The target was a cupin superfamily protein from Pseudomonas.

Target sequence: MLHSIKQGITLDELELSGTLEDIGVEMLDGDNAMFALTTFATEDESVSAGYFGVRRSRFRLPYTFHEQAVVTLGEVKITNEATGETAHYKAGDAFFVASGTATLWEVVSDCFTKHYLAVD

Starting minibinder sequence: NLEELFEEYMQTRKDLRAMLREALREAREAGGDEEVLEEIRRTYRQLMRAAGRNYWRQRKEIREAMQ

A model of the two together, with the target as the first chain:
């Protein structure tokens, strides 16, 4: 299958899929609603891809999987808590996070969406 | 401590993935169709989400106790 990643995907185009706490996130501030749309998954879901969306928020996400993502809407600051380094990503930017990385997410736009590839 | 809790959570995820693979294999051998397989996947997604909620709760408790 071939999936073209759409820039500008909005939360209305995604499905409300629970809360950020459901995936092992520690909320610090803001809205905890989690929006998602799966675009690919292996049978055992050890490899998955899809869209993920949230509103303005701050939360800690201790990664237990490898993830590559491209931002499709909005802006986020992501801090690697082991190094203290902060990167800023906006629509069109991409990033990679290795499993075992403790991150601080700061969604600074009203809405944020990304397309991800996650590998356990 | 936080490192041990994280490692336990990673192991729980690995175990759930292995259990999902086995459950799918057994269901196919029993003649299960795609509806049966999808129900199994849904069950394991819920177990995975429950493990995440449990990890988050315990992580928060440890961090608050460190203050």
């Amino acid at each position: 299958m071939l999936h073209s990643i759409k820039q500008g995907i909005t939360l209305d185009e995604l499905e409300l899929s629970g809360t950020l706490e459901d995936i092992g996130v520690e909320m610090l501030d803001g809205d905890n609603a989690m929006f998602a749309l799966t675009t690919f998954a292996t049978e055992d879901e050890s490899v998955s891809a899809g869209y993920f969306g949230v509103r303005r928020s701050r939360f800690r996400l201790p990664y237990t999987f490898h993830e590559q993502a491209v931002v499709t809407l909005g802006e986020v600051k992501i801090t690697n808590e082991a190094t203290g380094e902060t990167a800023h990503y906006k629509a069109g930017d991409a990033f990679f996070v290795a499993s075992g990385t403790a991150t601080l997410w700061e969604v600074v736009s009203d809405c944020f969406t990304k397309h991800y590839l996650a590998v356990d | 401590n936080l490192e041990e809790l994280f490692e336990e959570y990673m192991q729980t995820r690995k175990d759930l993935r292995a259990m999902l693979r086995e459950a799918l294999r057994e269901a196919r051998e029993a003649g299960g169709d795609e509806e049966v397989l999808e129900e199994i996947r849904r069950t394991y997604r819920q177990l995975m989400r429950a493990a995440g909620r449990n990890y988050w709760r315990q992580r928060k408790e440890i961090r608050e106790a460190m203050q």

All structures and outcomes described here were computed predictions, and none was verified by measurement.

What p.Leu20Met produced in the first candidate was essentially unaltered predicted binding. Leu20, in the binder's first helix, had rested against target Asp44, and the similarly sized, nonpolar methionine did the same. Elsewhere, contact with target Gly24 passed from binder Trp56 to Tyr55. The starting sequence remained the working design.

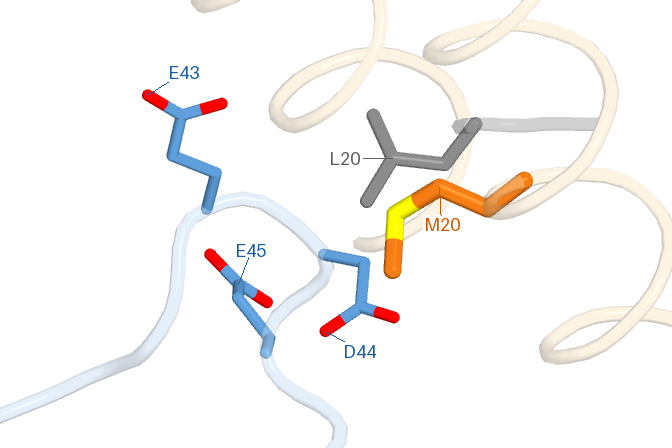
The p.Leu20Met substitution beside target Glu43, Asp44 and Glu45, with the old side chain in gray, the new one in orange and target residues in blue. In every panel, a dashed line is a polar contact in that particular model; the text counts only contacts that most of the models share.

The substitution p.Met10Ile, also in the first helix, was likely beneficial for binding and was carried forward. Both side chains lay against target Thr64, so the local contact did not explain the gain. Binder Phe6 now reached target Thr101, binder Arg17 settled against target Asp120, and binder Arg49 formed a salt bridge with target Asp22, while some contacts with the target's Glu43 to Glu45 loop were lost. The stiffer, branched isoleucine may have reseated the binder.

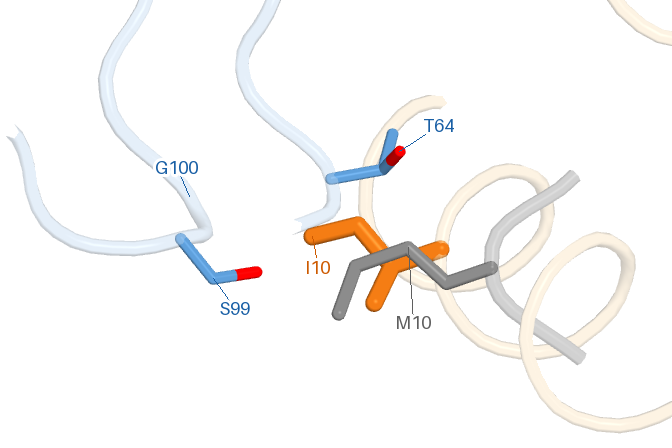
The p.Met10Ile substitution with target Thr64, Ser99 and Gly100.

With p.Trp56Ser included in its second helix, the binder was expected to outbind the working design by a wide margin. Tryptophan had spread across target Val25, Glu26, Arg60 and Pro62 and hydrogen-bonded to the backbone of Gly24. Serine instead sat against target Glu21 and Gly24 and bonded to the backbone of Val25. The first helix gained contacts too, including binder Tyr9 with target Gly24 and binder Arg13 with target Asp120, suggesting that the bulky indole had prevented a better fit. Ser56 joined Ile10 in the working design.

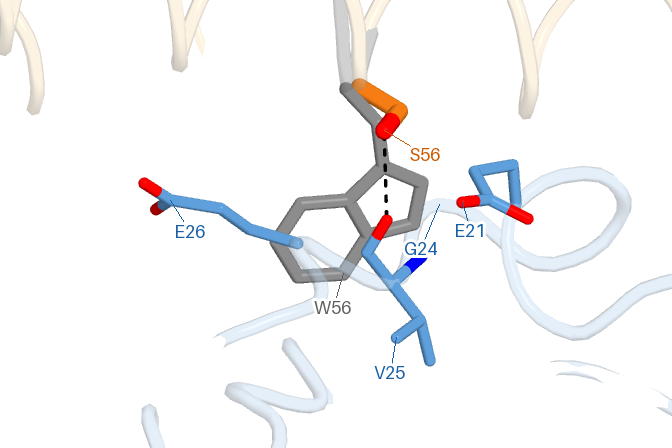
The p.Trp56Ser substitution with target Glu21, Gly24, Val25 and Glu26, the old binder overlaid on the new pose.

On the next prediction, p.Leu24Ala made binding weaker. Leucine had extended from the first helix to target Glu43 and Asp44, whereas alanine only grazed Glu43. Binder Arg41 also came away from target Glu45. A methyl group was probably too short to cover this loop, and leucine was retained.

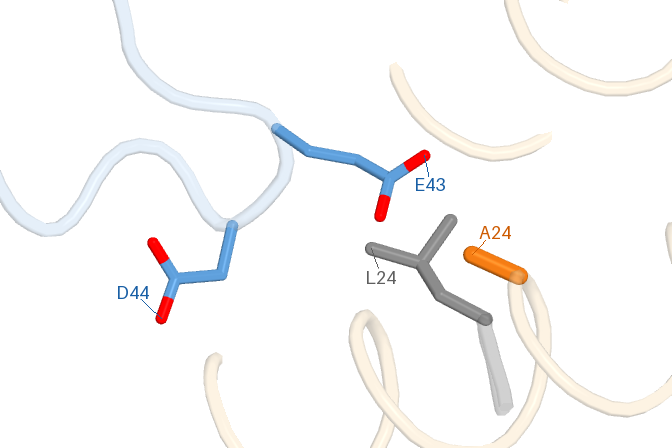
The p.Leu24Ala substitution beside target Glu43 and Asp44.

Modelling of p.Met48Phe against the target placed it level with the working design. Methionine and phenylalanine alike made only glancing contact from the second helix to target Asp22. The aromatic ring apparently found no additional surface to cover, and it was not adopted.

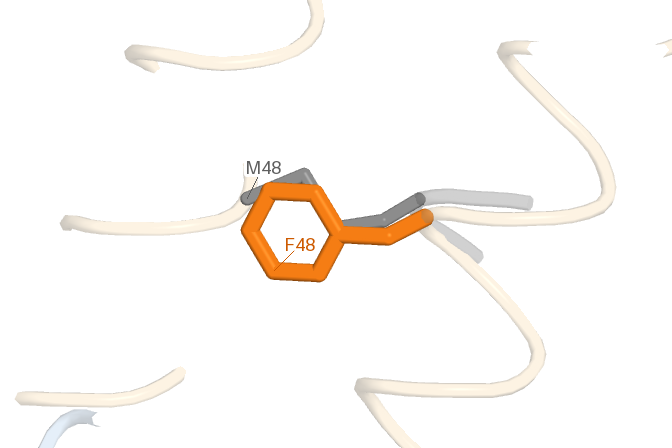
The p.Met48Phe substitution, with no target residue near enough to be drawn.

What p.Arg13Gly yielded was much the same predicted binding. Arginine, in the first helix, had lain against target Thr64, hydrogen-bonded to it and paired with target Asp120; glycine made no lasting contact. New interactions, of binder Phe6 with target Thr101 and of binder Tyr9 with the backbone of target Ile23, may have offset the loss. The working design kept Arg13.

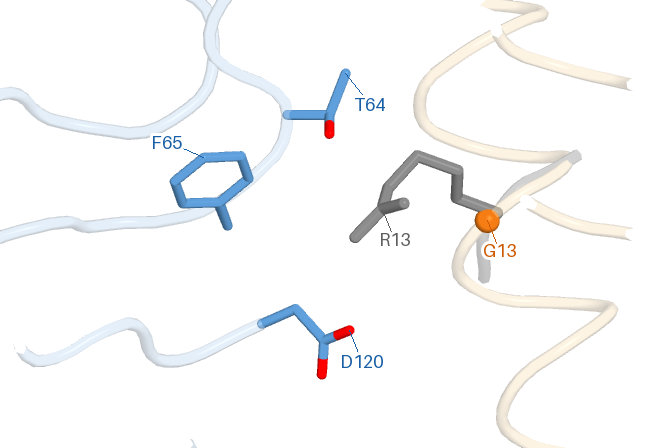
The p.Arg13Gly substitution with target Thr64, Phe65 and Asp120.

One helical turn along, p.Arg17Lys was likely neutral for binding. Lysine preserved the positive charge and the salt bridge to target Asp120. Its hydrogen bond went to the backbone of target Glu45 in place of Asp44, and its packing moved from Ser46 to Asp120. The two arrangements appeared equivalent, and arginine stayed.

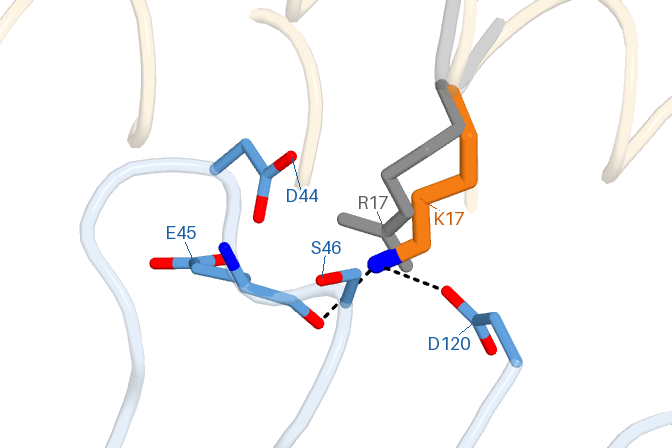
The p.Arg17Lys substitution among target Asp44, Glu45, Ser46 and Asp120.

As long as it carried p.Arg49Lys, the binder was predicted to track the working design closely. From the second helix, lysine still touched target Asp22 and bonded to the backbone of target Ser17, but lacked arginine's salt bridge to the former and side-chain hydrogen bond to the latter. Those bonds may have added little, as often happens where water competes for polar groups. The substitution was set aside.

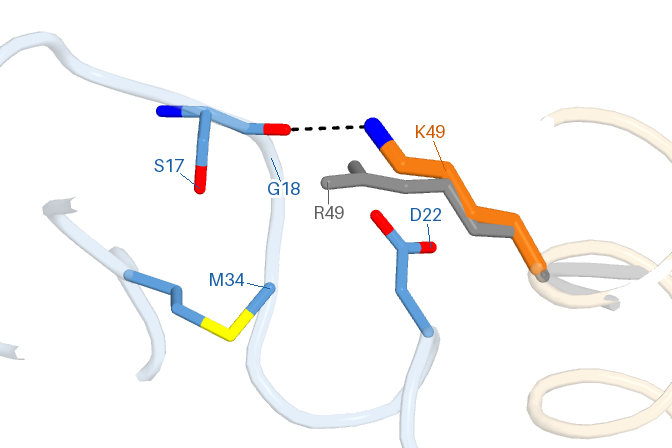
The p.Arg49Lys substitution with target Ser17, Gly18, Asp22 and Met34.

As modelled, p.Arg17Met made binding no different and was not taken up. Methionine maintained contact with target Ser46 but gave up the salt bridge to Asp120 and the hydrogen bond to the Asp44 backbone, while binder Phe6 picked up target Thr101. A positive charge at binder position 17 thus seemed dispensable despite the acidic surroundings.

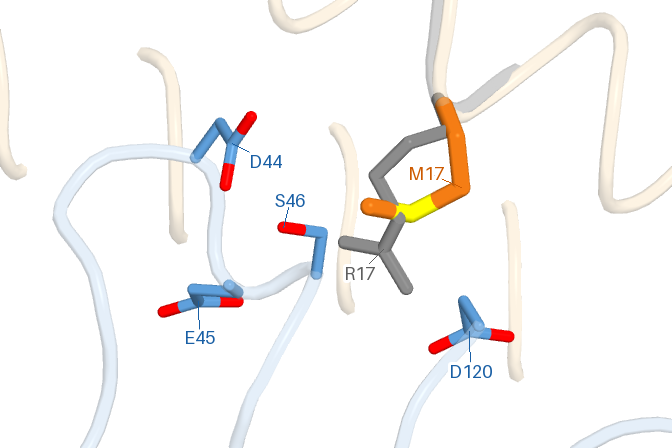
The p.Arg17Met substitution among target Asp44, Glu45, Ser46 and Asp120.

Computed assessment of p.Leu20Phe placed it below the working design. The ring met target Asp44 as leucine had, but binder Arg17 lost its hold on the target's Asp44 backbone and Ser46, and binder Arg41 left target Glu45. Since flexible methionine had been tolerated here, the rigid bulk of phenylalanine probably disturbed its neighbours. Leu20 was kept.

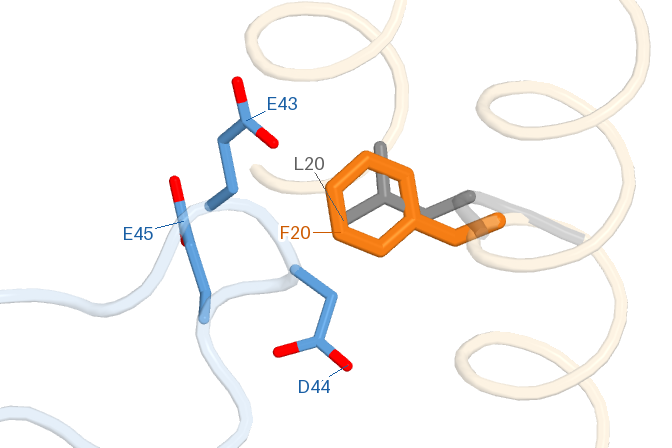
The p.Leu20Phe substitution beside target Glu43, Asp44 and Glu45.

What p.Arg41Lys produced, where the target was concerned, was weaker predicted binding. Arginine had stretched from the second helix along target Glu43 and Glu45 and hydrogen-bonded to the Glu43 backbone. Lysine scarcely reached Glu43, and binder Leu24 lost touch with target Asp44. Charge alone seemed unable to replace the reach and flat guanidinium group of arginine, which remained in place.

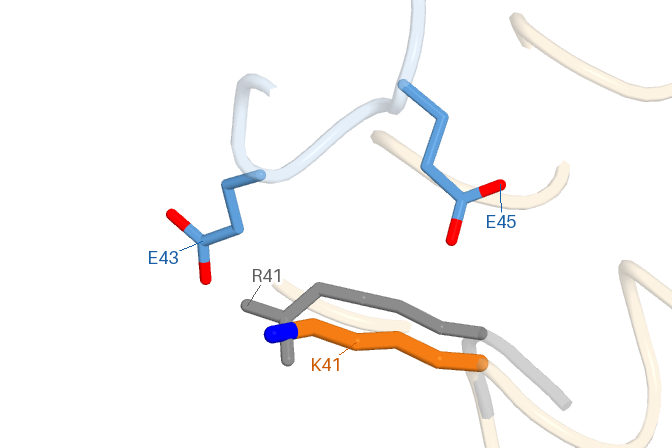
The p.Arg41Lys substitution with target Glu43 and Glu45.

Near the end of the second helix, p.Arg63Gln was likely beneficial relative to the working design. Arginine had formed a salt bridge with target Glu26, but in doing so stood near the positive charge of target Arg60. Neutral glutamine only brushed both. Binder Phe6 also gained target Thr101 and Ala102, and binder Tyr9 bonded to the backbone of target Ile23. Relief from repulsion plausibly outweighed the lost ion pair, and Gln63 was carried forward with Ile10 and Ser56.

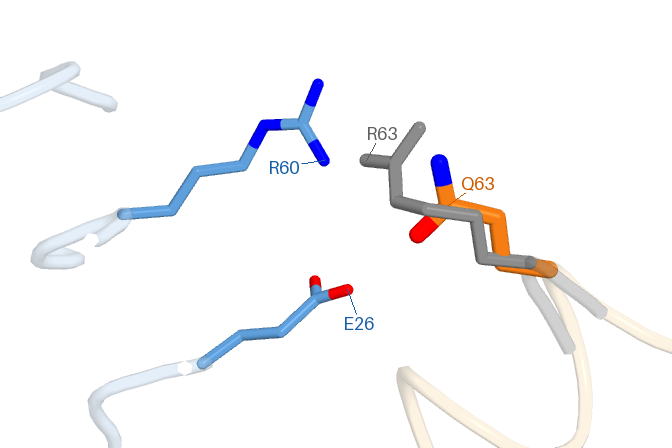
The p.Arg63Gln substitution with target Glu26 and Arg60.

With p.Arg45Tyr included, the binder was expected to underperform the working design severely. Tyrosine, in the second helix, still lay against target Glu45 but offered a neutral hydrogen bond in place of a salt bridge. Binder Arg13 lost its pairing with target Asp120, binder Leu24 its contact with target Asp44, and binder Arg41 its bond to the target's Glu43 backbone. The acidic loop appeared to suit a flexible cation better than a ring, and Arg45 was retained.

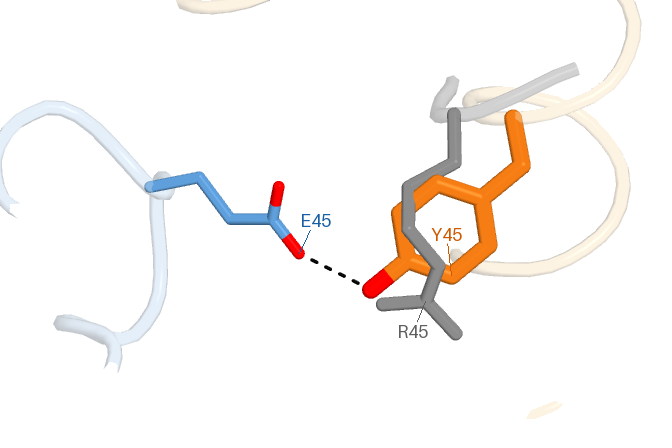
The p.Arg45Tyr substitution beside target Glu45.

According to the prediction, p.Leu20Glu made binding weaker. Glutamate still touched target Asp44, but now brought a negative charge to an acidic loop, and binder Arg41 and Arg45 both ceased to lie against target Glu45. Repulsion between carboxylates was a reasonable explanation, and the candidate was dropped.

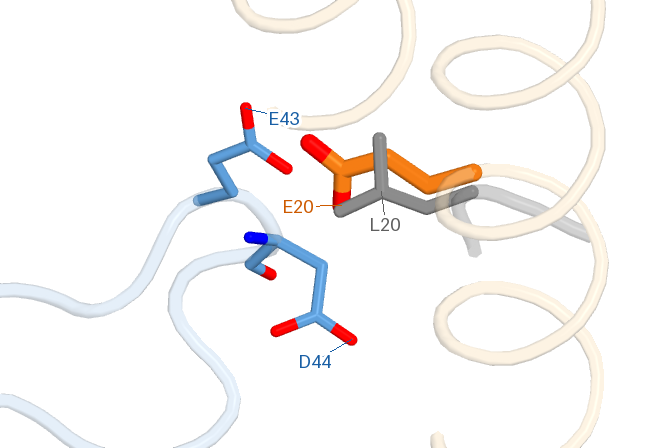
The p.Leu20Glu substitution with target Glu43 and Asp44.

Modelling of p.Gly52Asn placed it far below the working design. Glycine, in the second helix, had lightly skirted the target from Glu21 to Gly24. Asparagine pressed against target Asp22 and Ile23 and bonded to the Asp22 backbone, but binder Phe6 shifted toward target Thr64 and away from Pro62, Tyr63 and Thr101. A side chain in this narrow space probably levered the binder out of position, so glycine stayed.

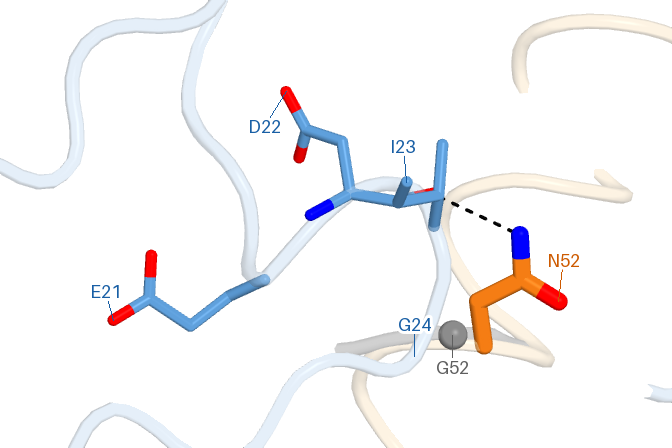
The p.Gly52Asn substitution against target Glu21, Asp22, Ile23 and Gly24.

What p.Arg41Asn gave was weaker computed binding. Asparagine preserved the hydrogen bond to the backbone of target Glu43 but lost arginine's packing along Glu43 and Glu45. Taken with the lysine candidate, this suggested that neither the charge nor the hydrogen bond sufficed without that extended contact. Arg41 was again kept.

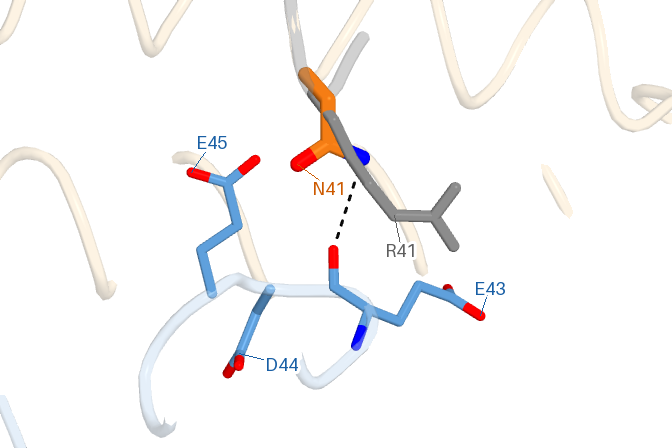
The p.Arg41Asn substitution with target Glu43, Asp44 and Glu45.

The reversion p.Ser56Trp was likely highly detrimental to binding. Tryptophan recovered its former contacts with target Gly24, Val25, Glu26, Arg60 and Pro62, at the expense of serine's bond to the Val25 backbone. Binder Tyr9 lost target Ile23 and Gly24, and binder Phe6 lost target Tyr63. Bulk here again seemed to compromise the fit of the other helix, and the working design kept serine.

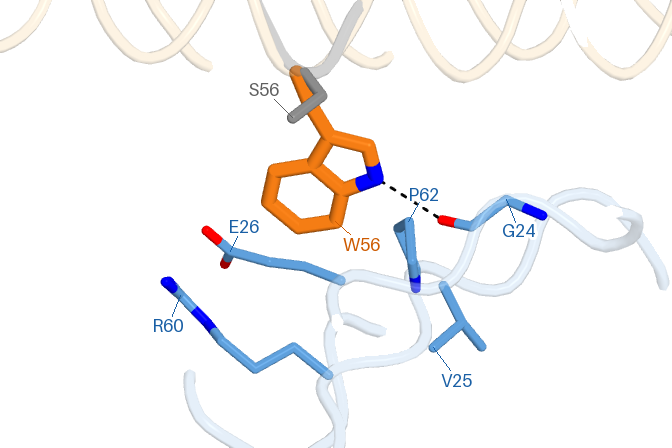
The p.Ser56Trp substitution with target Gly24, Val25, Glu26, Arg60 and Pro62, the old binder overlaid on the new pose.

As long as p.Arg21Asn was present, the binder was predicted to fall far short of the working design. Arginine had reached from the first helix to lie against target Asp44 and form a salt bridge with it. The shorter, uncharged asparagine hardly met that residue, and a rearrangement of binder Arg17 around target Glu45 and Asp120 apparently could not compensate. Arg21 was retained.

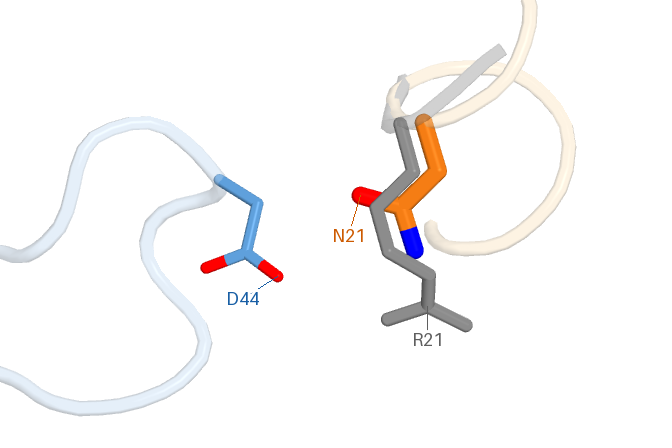
The p.Arg21Asn substitution beside target Asp44.

In the model, p.Tyr9Phe made binding no different. Without the hydroxyl, this first-helix residue lost its hydrogen bond to the backbone of target Ile23, but the ring stayed against target Gly24 and Thr64 and added Pro62. Binder Arg53 also ceased to rest on target Glu21. Ring packing appeared sufficient at this position, though the working design kept tyrosine.

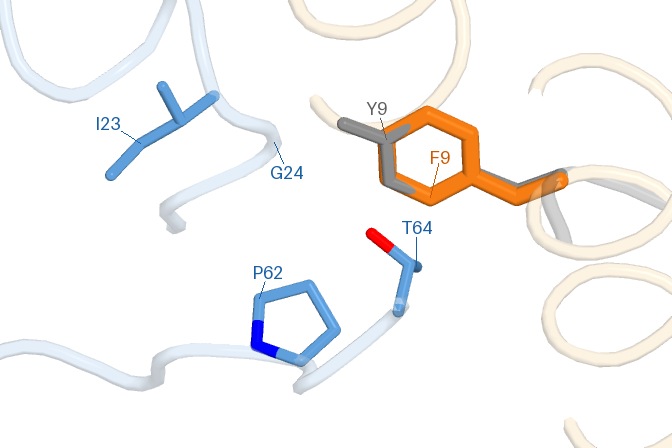
The p.Tyr9Phe substitution with target Ile23, Gly24, Pro62 and Thr64.

The best design overall combined p.Met10Ile, p.Trp56Ser and p.Arg63Gln. It was predicted to bind far better than the starting design, and its interface was modelled with confidence.

Final sequence: NLEELFEEYIQTRKDLRAMLREALREAREAGGDEEVLEEIRRTYRQLMRAAGRNYSRQRKEIQEAMQ

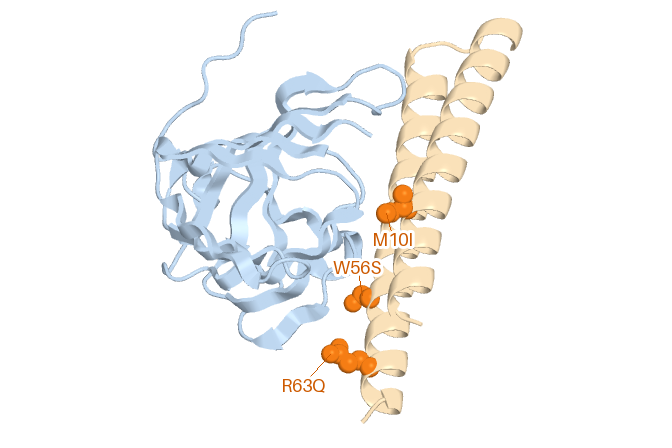
The whole final complex, with the target in pale blue, the binder in pale orange and the side chains that differ from the start as orange spheres.

Against the target's acidic loop of Glu43, Asp44 and Glu45, the predictions favored arginine at binder positions 21, 41 and 45. The replacements tried at 21 and 45 were especially costly, and even lysine fell short at 41. Beside these arginines they favored medium-sized nonpolar side chains: leucine or methionine at 20, where a ring or a negative charge did worse, and leucine over alanine at 24.

Where the second helix crossed the target from Glu21 to Val25, the predictions favored small residues, glycine at binder position 52 and serine at 56. The larger residues tried there made contacts of their own but cost others across the interface. At binder position 63, near target Arg60, neutral glutamine was preferred to arginine even at the price of a salt bridge.

Around target Pro62 to Thr64 and Gly100 to Ala102, the favored design presented a largely nonpolar patch: binder Phe6, which was never varied, an aromatic ring at 9, and isoleucine in preference to methionine at 10. Binder positions 13, 17, 48 and 49 tolerated the substitutions tried, so a modelled salt bridge was no sure sign of an important residue. Overall, the predictions favored keeping long cations on the acidic loop while avoiding bulk at the close approach of the second helix and like charges facing each other across the interface.